User: The target is YoqJ, an uncharacterized SPbeta prophage-derived protein from Bacillus subtilis.

Target sequence: MKNPTMLKLKDKLLAVIEELITKENKYRFITGGALGTDQAACWCVHILKKKHPHIKNIIATPFKEQDKVWSADQKMWYKRMLNVADEIINVEELDKYKVSGEKPGEFSPAKMQKRNEYMIDHSEAIVAVYDGSKSGTRNCLNYAKKTYLGHQLWRLHPDFNFELDITYFVG

Starting minibinder: MENLSEEEARRRAAELNARRFERLGEPPDKVNKIGRGKADEALRRAQSTPEGLLEYARVFAGPDDLDPAFIARLEERVRELRAQ

Structure prediction before any mutation:
């Protein structure tokens, strides 16, 4: 992704997150810490924390050392991001979200899914950077919709200049 | 599903959410971020190189959170790769 597109996504994330803070009274923001848009959103929350010091920047990891197989540069950047977070929740350690037969600290697709389920279960609103493709995001959105959890979906549409669309999961 | 107005849908969502967070014993003020697709893949690809990670860090970290030592390290790696 070229720098101008990154700047556009940053501006849209900042605007959406700030609207959630000021108009929807949302103060705790959870990201998964994964490479890509997860880390981008985490940094946007950190920027806004300087203006809104009462908000919390939370990272939900699927296992400790989710960066284990990343490059040295990626690990160093990830560690810096962890250092600015207010809370880190290691989801695999939570009894409800444990994956039977998996070693602690080891990657598995099931742990990634459990982390996503934790984030859905413990949040009121979802900010999704999502183009509609078949993905883990689609599975997480279907999980929230199926359970009638009352989520607000704040969707940024990459194919339409990250245009915002808000919908509500009410049944 | 029901064909609710936006205002009705927002209010009903708030009611469902309040019951859920009451059971959790937490205030209903959490937001999560979920992202997959072309934009997410492009950012992940950018982070896989020293030059791309340098651009990523300069955009998303904000000026006060750019560690000069980390930036200098990435700039050195970019110079080394270009010299090969």

Reply: Every structure described here, like every gain, loss or tie, is a computational estimate and not a measurement.

User: With the starting binder as the reference, what do Arg10Lys and Ala61Pro do?

Reply: The pair comes out level in the prediction, so the reference stays. Lys10, in the binder's first helix, remains positive and keeps arginine's salt bridge to target Glu24 and its contact with Tyr168. Loop residue Pro61 rests on target Trp43 and Trp77 as alanine does, adding a backbone hydrogen bond to target Lys10.

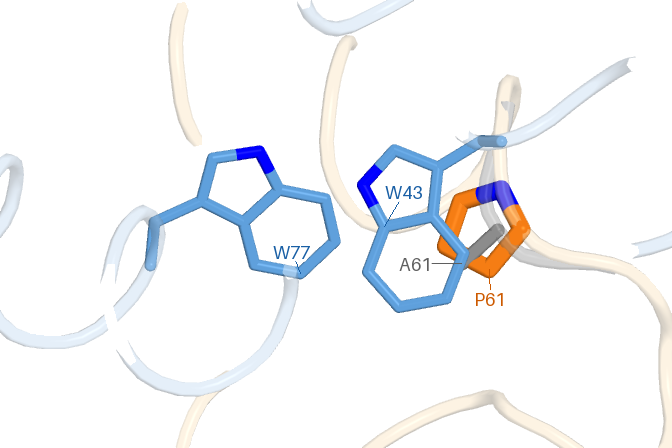
Ala61Pro beside target Trp43 and Trp77, with the old side chain gray, the new one orange and target residues blue. The close-ups each come from a single predicted structure, whose polar contacts are dashed; the text goes by what most predictions agree on, which may be fewer bonds.

User: What about Glu26Asp with Ala39Leu?

Reply: This is about as good a predicted binder, and neither mutation is kept. The shorter Asp26 loses the loop's hydrogen bond to target His122. In the second helix, Leu39 reaches beyond target Pro158 to Leu9 and Phe162. The loss and gain may cancel, or both may matter little.

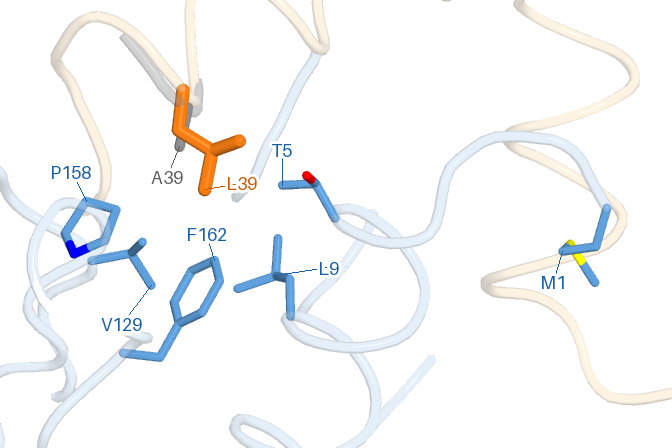
Ala39Leu with target Leu9, Pro158 and Phe162.

User: How do Leu16Ile and Asp40Tyr fare?

Reply: They come out behind in the prediction and are dropped. Ile16, in the first helix, still meets target Gly150 and Val170 and adds Leu149. In the second helix, Asp40 hydrogen-bonds to the backbone and side chain of target Thr37, whereas tyrosine only lies against Gly36 and Thr37. Losing those bonds is a plausible cost, though the mutations are not separated.

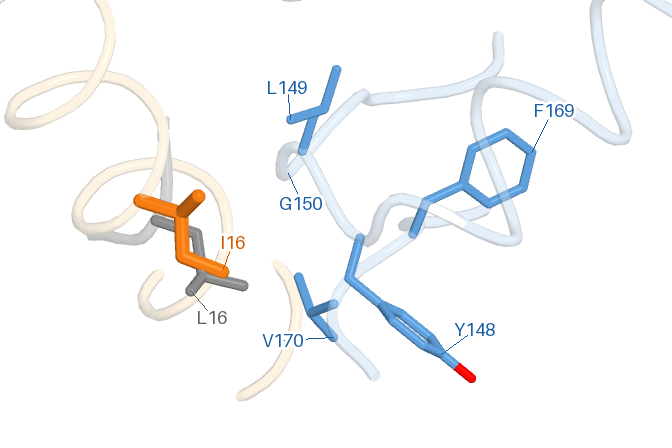
Leu16Ile with target Leu149, Gly150 and Val170.

User: Suppose a round combines Ala13Leu, Val31Thr, Gln47Glu and Tyr56Phe.

Reply: The result is a poorer predicted binder with a shifted pose, and the reference stands. Val31, on the binder's strand, sits among target Leu20, Phe29 and Ala125 and pairs with the backbone of Arg28 and Ile30. The more polar threonine loses all of this.

In the helices, Leu13 trades target Tyr168 for His151, Gln152 and Val170, Glu47 loses a hydrogen bond to target Gln39, and Phe56 lacks the hydroxyl that bonds to target Gly36 and Ala40. The loosened strand may matter, but no single mutation can be blamed.

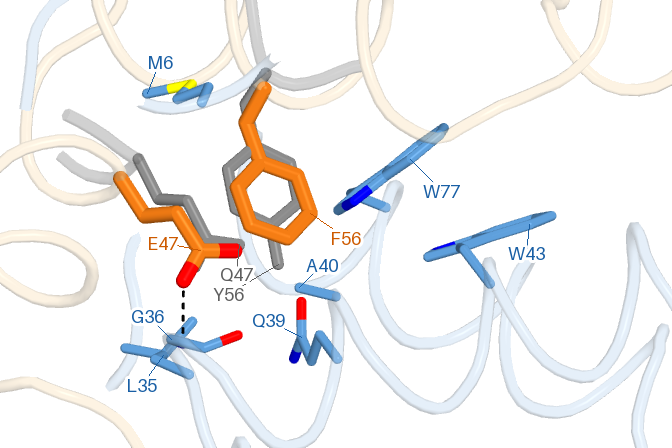
Tyr56Phe and Gln47Glu with target Leu35, Gly36, Gln39, Ala40 and Trp77.

User: And Leu24Gln, Ile34Asn, Arg36Leu and Glu55Val?

Reply: That is probably a poorer predicted binder, so it is set aside. Asn34 preserves the strand's backbone pairing with target Val127 and Val129 but loses isoleucine's contact with Ile120 and Ile126, a hydrophobic patch that likely suits an amide poorly. Gln24 slips off target His122. Leu36 lies along target Ser135 to Thr137, and Val55 meets target Met1 and Lys2, where glutamate hardly engages.

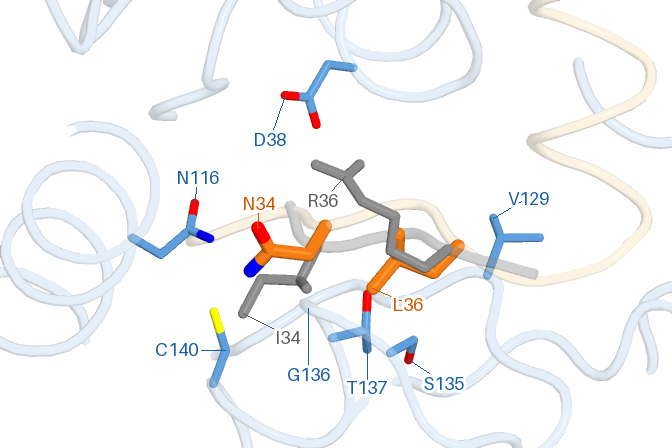
Ile34Asn and Arg36Leu with target Val129, Ser135, Gly136 and Thr137.

User: What happens with Arg20Asp, Val31Asp, Ile34Gln and Gly62Val?

Reply: The variant falls behind in the prediction and is not kept. Arg20, in the first helix, hydrogen-bonds to the target backbone at Asp121, Ser123 and Leu149. With the pose now shifted, Asp20 lies by the target's Ser133 to Ser135 loop instead. Asp31 and Gln34 lose the strand's pairing and packing, consistent with a need for hydrophobic side chains there. Val62 does gain contact with target Ile47 and Lys50.

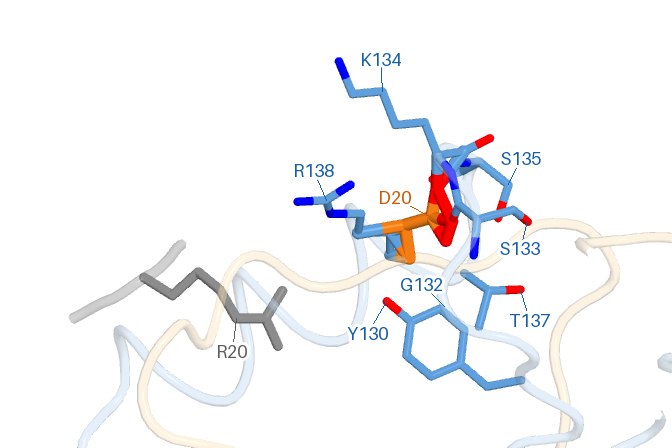
Arg20Asp, with the old binder laid onto the new pose, near target Tyr130, Ser133, Lys134, Ser135 and Arg138.

User: How does Lys30Ser with Gly37Leu compare?

Reply: It is a poorer predicted binder, leaving the reference unchanged. Although the strand's Lys30 sits near the like charge of target Arg28, it lies against Ile30, His122 and Ser123 and pairs with the backbone of Glu124 and Ala125. Serine touches only target Lys26 and Tyr27. Loop residue Leu37 adds contacts with target Thr37, Val129, Tyr130 and Pro158, but replacing a flexible glycine could carry its own cost.

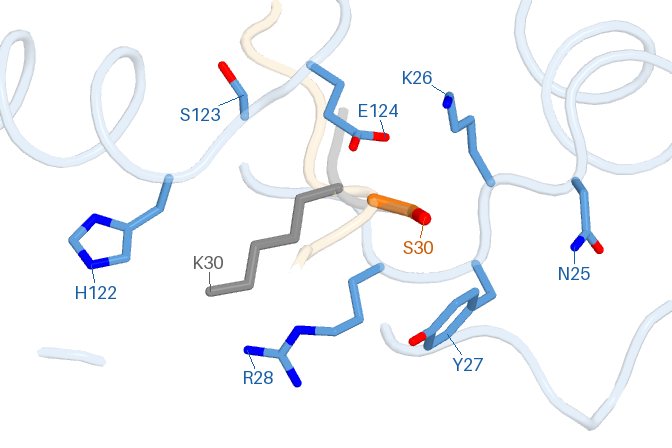
Lys30Ser with target Lys26, Tyr27, Arg28, His122 and Ser123.

User: What of Val31Leu and Asp65Gln?

Reply: In the prediction they come out behind, and both are discarded. Leu31 keeps the strand pairing and a hydrophobic setting, exchanging target Lys26 for Ile126 and Val127. Loop residue Gln65 stays on target Trp43 and bonds to Arg80, but gives up aspartate's salt bridge to Lys50 and hydrogen bond to His46. Either the lost charge or the extra bulk on the strand could be responsible.

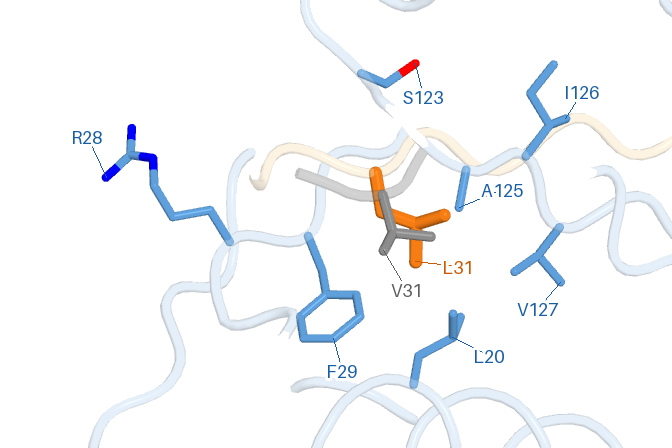
Val31Leu with target Leu20, Phe29, Ala125, Ile126 and Val127.

User: What do Lys33His and Phe60Ile give?

Reply: They give a better predicted binder, which becomes the reference. On the strand, His33 replaces lysine's salt bridge to target Asp38 with a hydrogen bond, loses the bond to Thr37 and adds contact with Val127. A compact polar ring may suit this partly hydrophobic site. In the third helix, Ile60 keeps target Met6 and Ala40, gains Trp43, and meets target Lys10 through a backbone hydrogen bond in place of packing. The credit belongs to the pair.

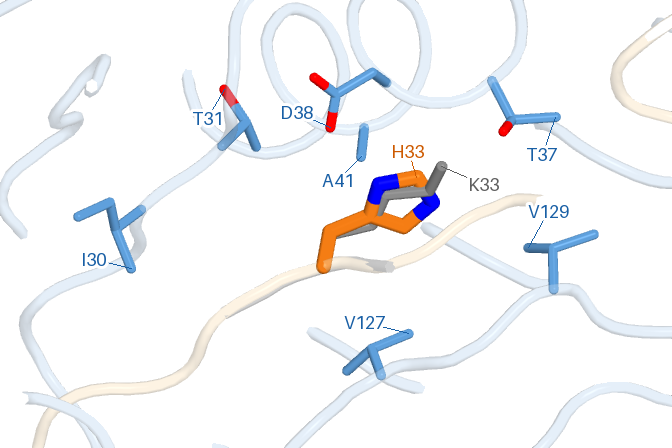
Lys33His with target Thr37, Asp38, Ala41 and Val127.

User: On that reference, what about Glu6Arg and Arg36Gly?

Reply: The prediction is essentially a tie, so neither is adopted. In the first helix, Glu6 only grazes target Tyr168, while arginine bonds to the backbone of Ile166. Loop residue Gly36 gives up packing against target Ser135 and Thr137, yet its backbone bonds to Val129 and Thr137, suggesting that the side chain is dispensable.

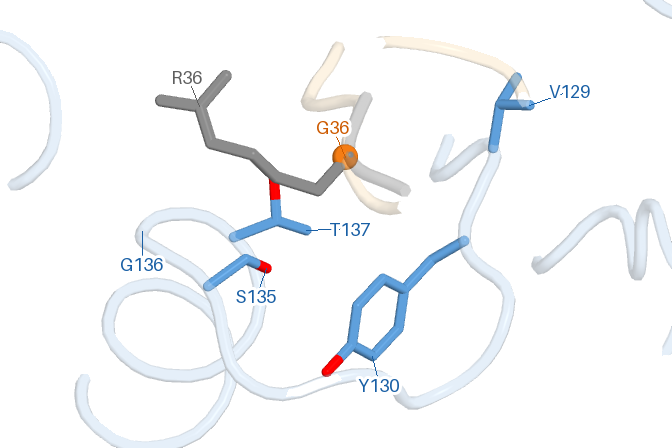
Arg36Gly with target Val129, Ser135 and Thr137.

User: How does a round of Lys30Tyr, Arg44Tyr, Ile60Asp and Asp65Tyr go?

Reply: It yields a far poorer predicted binder, and the reference holds. No reliable pose emerges, so the new contacts are unknown. The mutations remove Lys30 from the strand, Arg44 from beside target Leu35, and Asp65 from its salt bridge with target Lys50. They also put a charge where Ile60 meets target Met6, Ala40 and Trp43. Any of these could contribute.

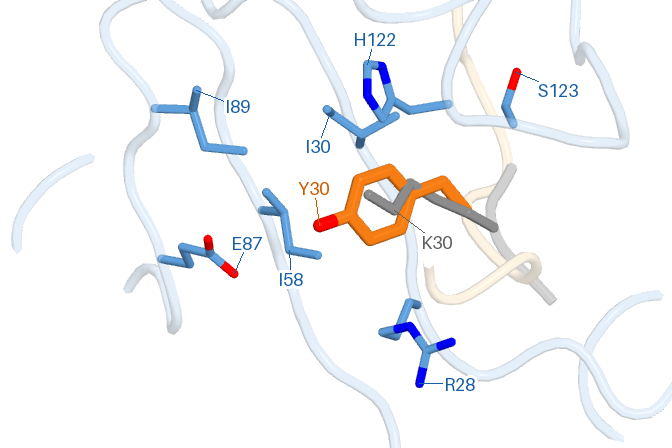
Lys30Tyr with target Arg28, Ile30, His122 and Ser123.

User: And Pro28Trp, Asn32Leu, Ala61Glu and Arg73Phe?

Reply: These land far behind in the prediction and are dropped. Leu32 keeps the strand pairing but cannot make asparagine's hydrogen bonds to target Ser123 and the backbone of Met119. Trp28, like the loop proline it replaces, scarcely reaches the target. Glu61 gains a salt bridge to target Arg80, and Phe73, in the fourth helix, touches target Asp73 as well as Met76. Lost hydrogen bonds or loop rigidity may hurt, but the contacts do not clearly explain so large a drop.

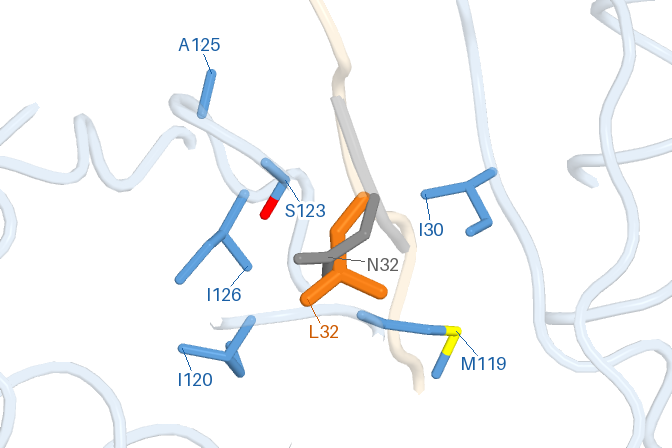
Asn32Leu with target Met119, Ile120, Ser123 and Ile126.

User: What about Arg10Lys, Arg36Gly, Tyr56Phe and Ile60Phe together?

Reply: This set comes out ahead in the prediction, and all four enter the reference. Back at position 60, phenylalanine retains target Met6, Ala40 and Trp43 and also lies against Leu9, Lys10 and Cys44. Nearby, Phe56 gives up tyrosine's hydrogen bonds and rests on target Gln39, Ala40 and Trp77. Binder Lys10 keeps the bridge to target Glu24, and Gly36 the pairing with target Val129.

The two rings may fill this largely hydrophobic surface well together. Still, Phe56 also appears in a poorer variant and Ile60 in a better one, so neither ring is shown to help alone.

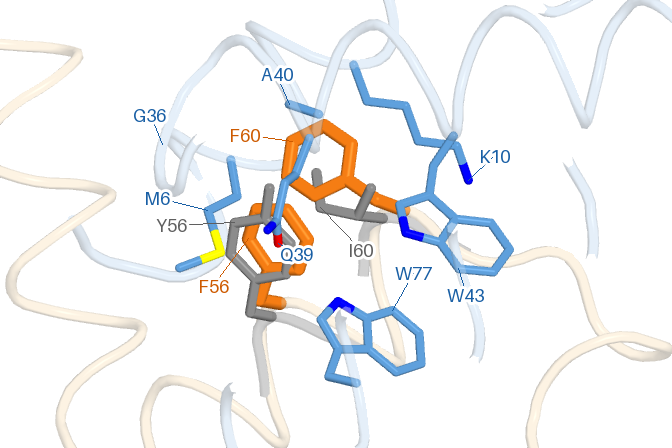
Ile60Phe and Tyr56Phe with target Met6, Lys10, Gln39, Ala40, Trp43 and Trp77.

User: How do Glu6Arg and Gly62Pro fare?

Reply: They make a slightly better predicted binder, and both are kept. Gly62 merely brushes target Lys50, whereas proline settles against Trp43, His46, Ile47 and Lys50 and may stiffen the binder's loop. Arg6, like glutamate, stays at the fringe near target Tyr168. The contacts make proline a plausible contributor, though it is not tested alone.

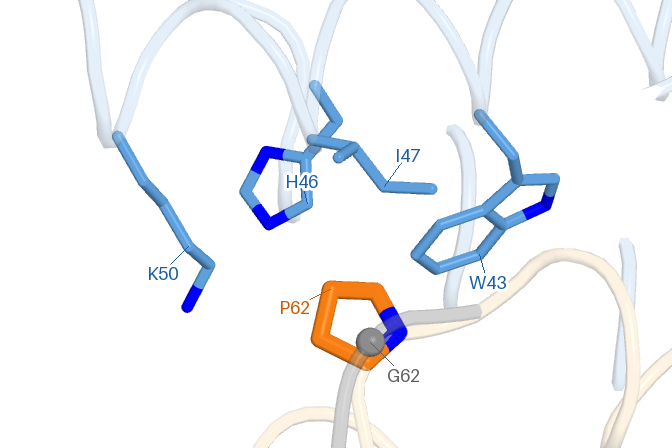
Gly62Pro with target Trp43, His46, Ile47 and Lys50.

User: Which design ranks best overall, and what does this target want?

Reply: The latest reference ranks best and is a far better predicted binder than the start. It carries Glu6Arg, Arg10Lys, Lys33His, Arg36Gly, Tyr56Phe and Gly62Pro.

Final sequence: MENLSREEAKRRAAELNARRFERLGEPPDKVNHIGGGKADEALRRAQSTPEGLLEFARVFAPPDDLDPAFIARLEERVRELRAQ

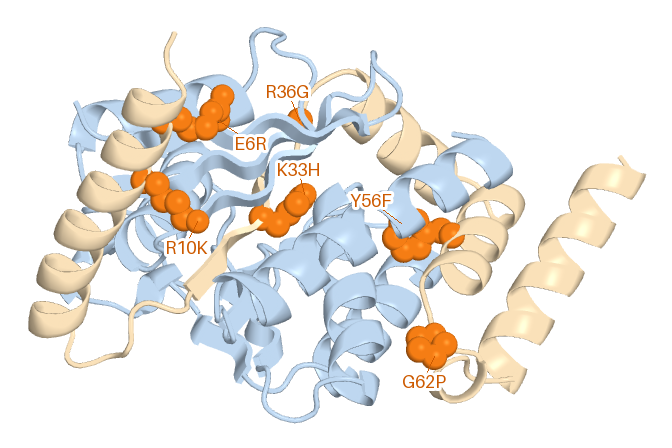
The final complex, with the target pale blue, the binder pale orange and side chains that differ from the start as orange spheres.

Because the mutations come in groups, preferences at single positions are inferences. The predictions favor a binder strand, residues 30 to 34, that pairs with the target's backbone on both sides. It carries the long Lys30, hydrophobic Val31 and Ile34, hydrogen-bonding Asn32, and His33 facing target Asp38.

They also favor nonpolar rings, Phe56, Phe60 and Pro62, on the helical surface around target Trp43 and Trp77. Polar anchors complete the interface: binder Arg20 to the target backbone, Asp40 to target Thr37, Gln47 to target Gln39, and Asp65 to target His46 and Lys50. Binder position 10 accepts lysine or arginine, and position 36 seems to need only its backbone.

The predictions disfavor variants that put polar residues at binder positions 31 or 34, place a charge at 60, replace Lys30, or give up the side-chain bonds of Asn32, Asp40 or Asp65, even when new contacts form elsewhere.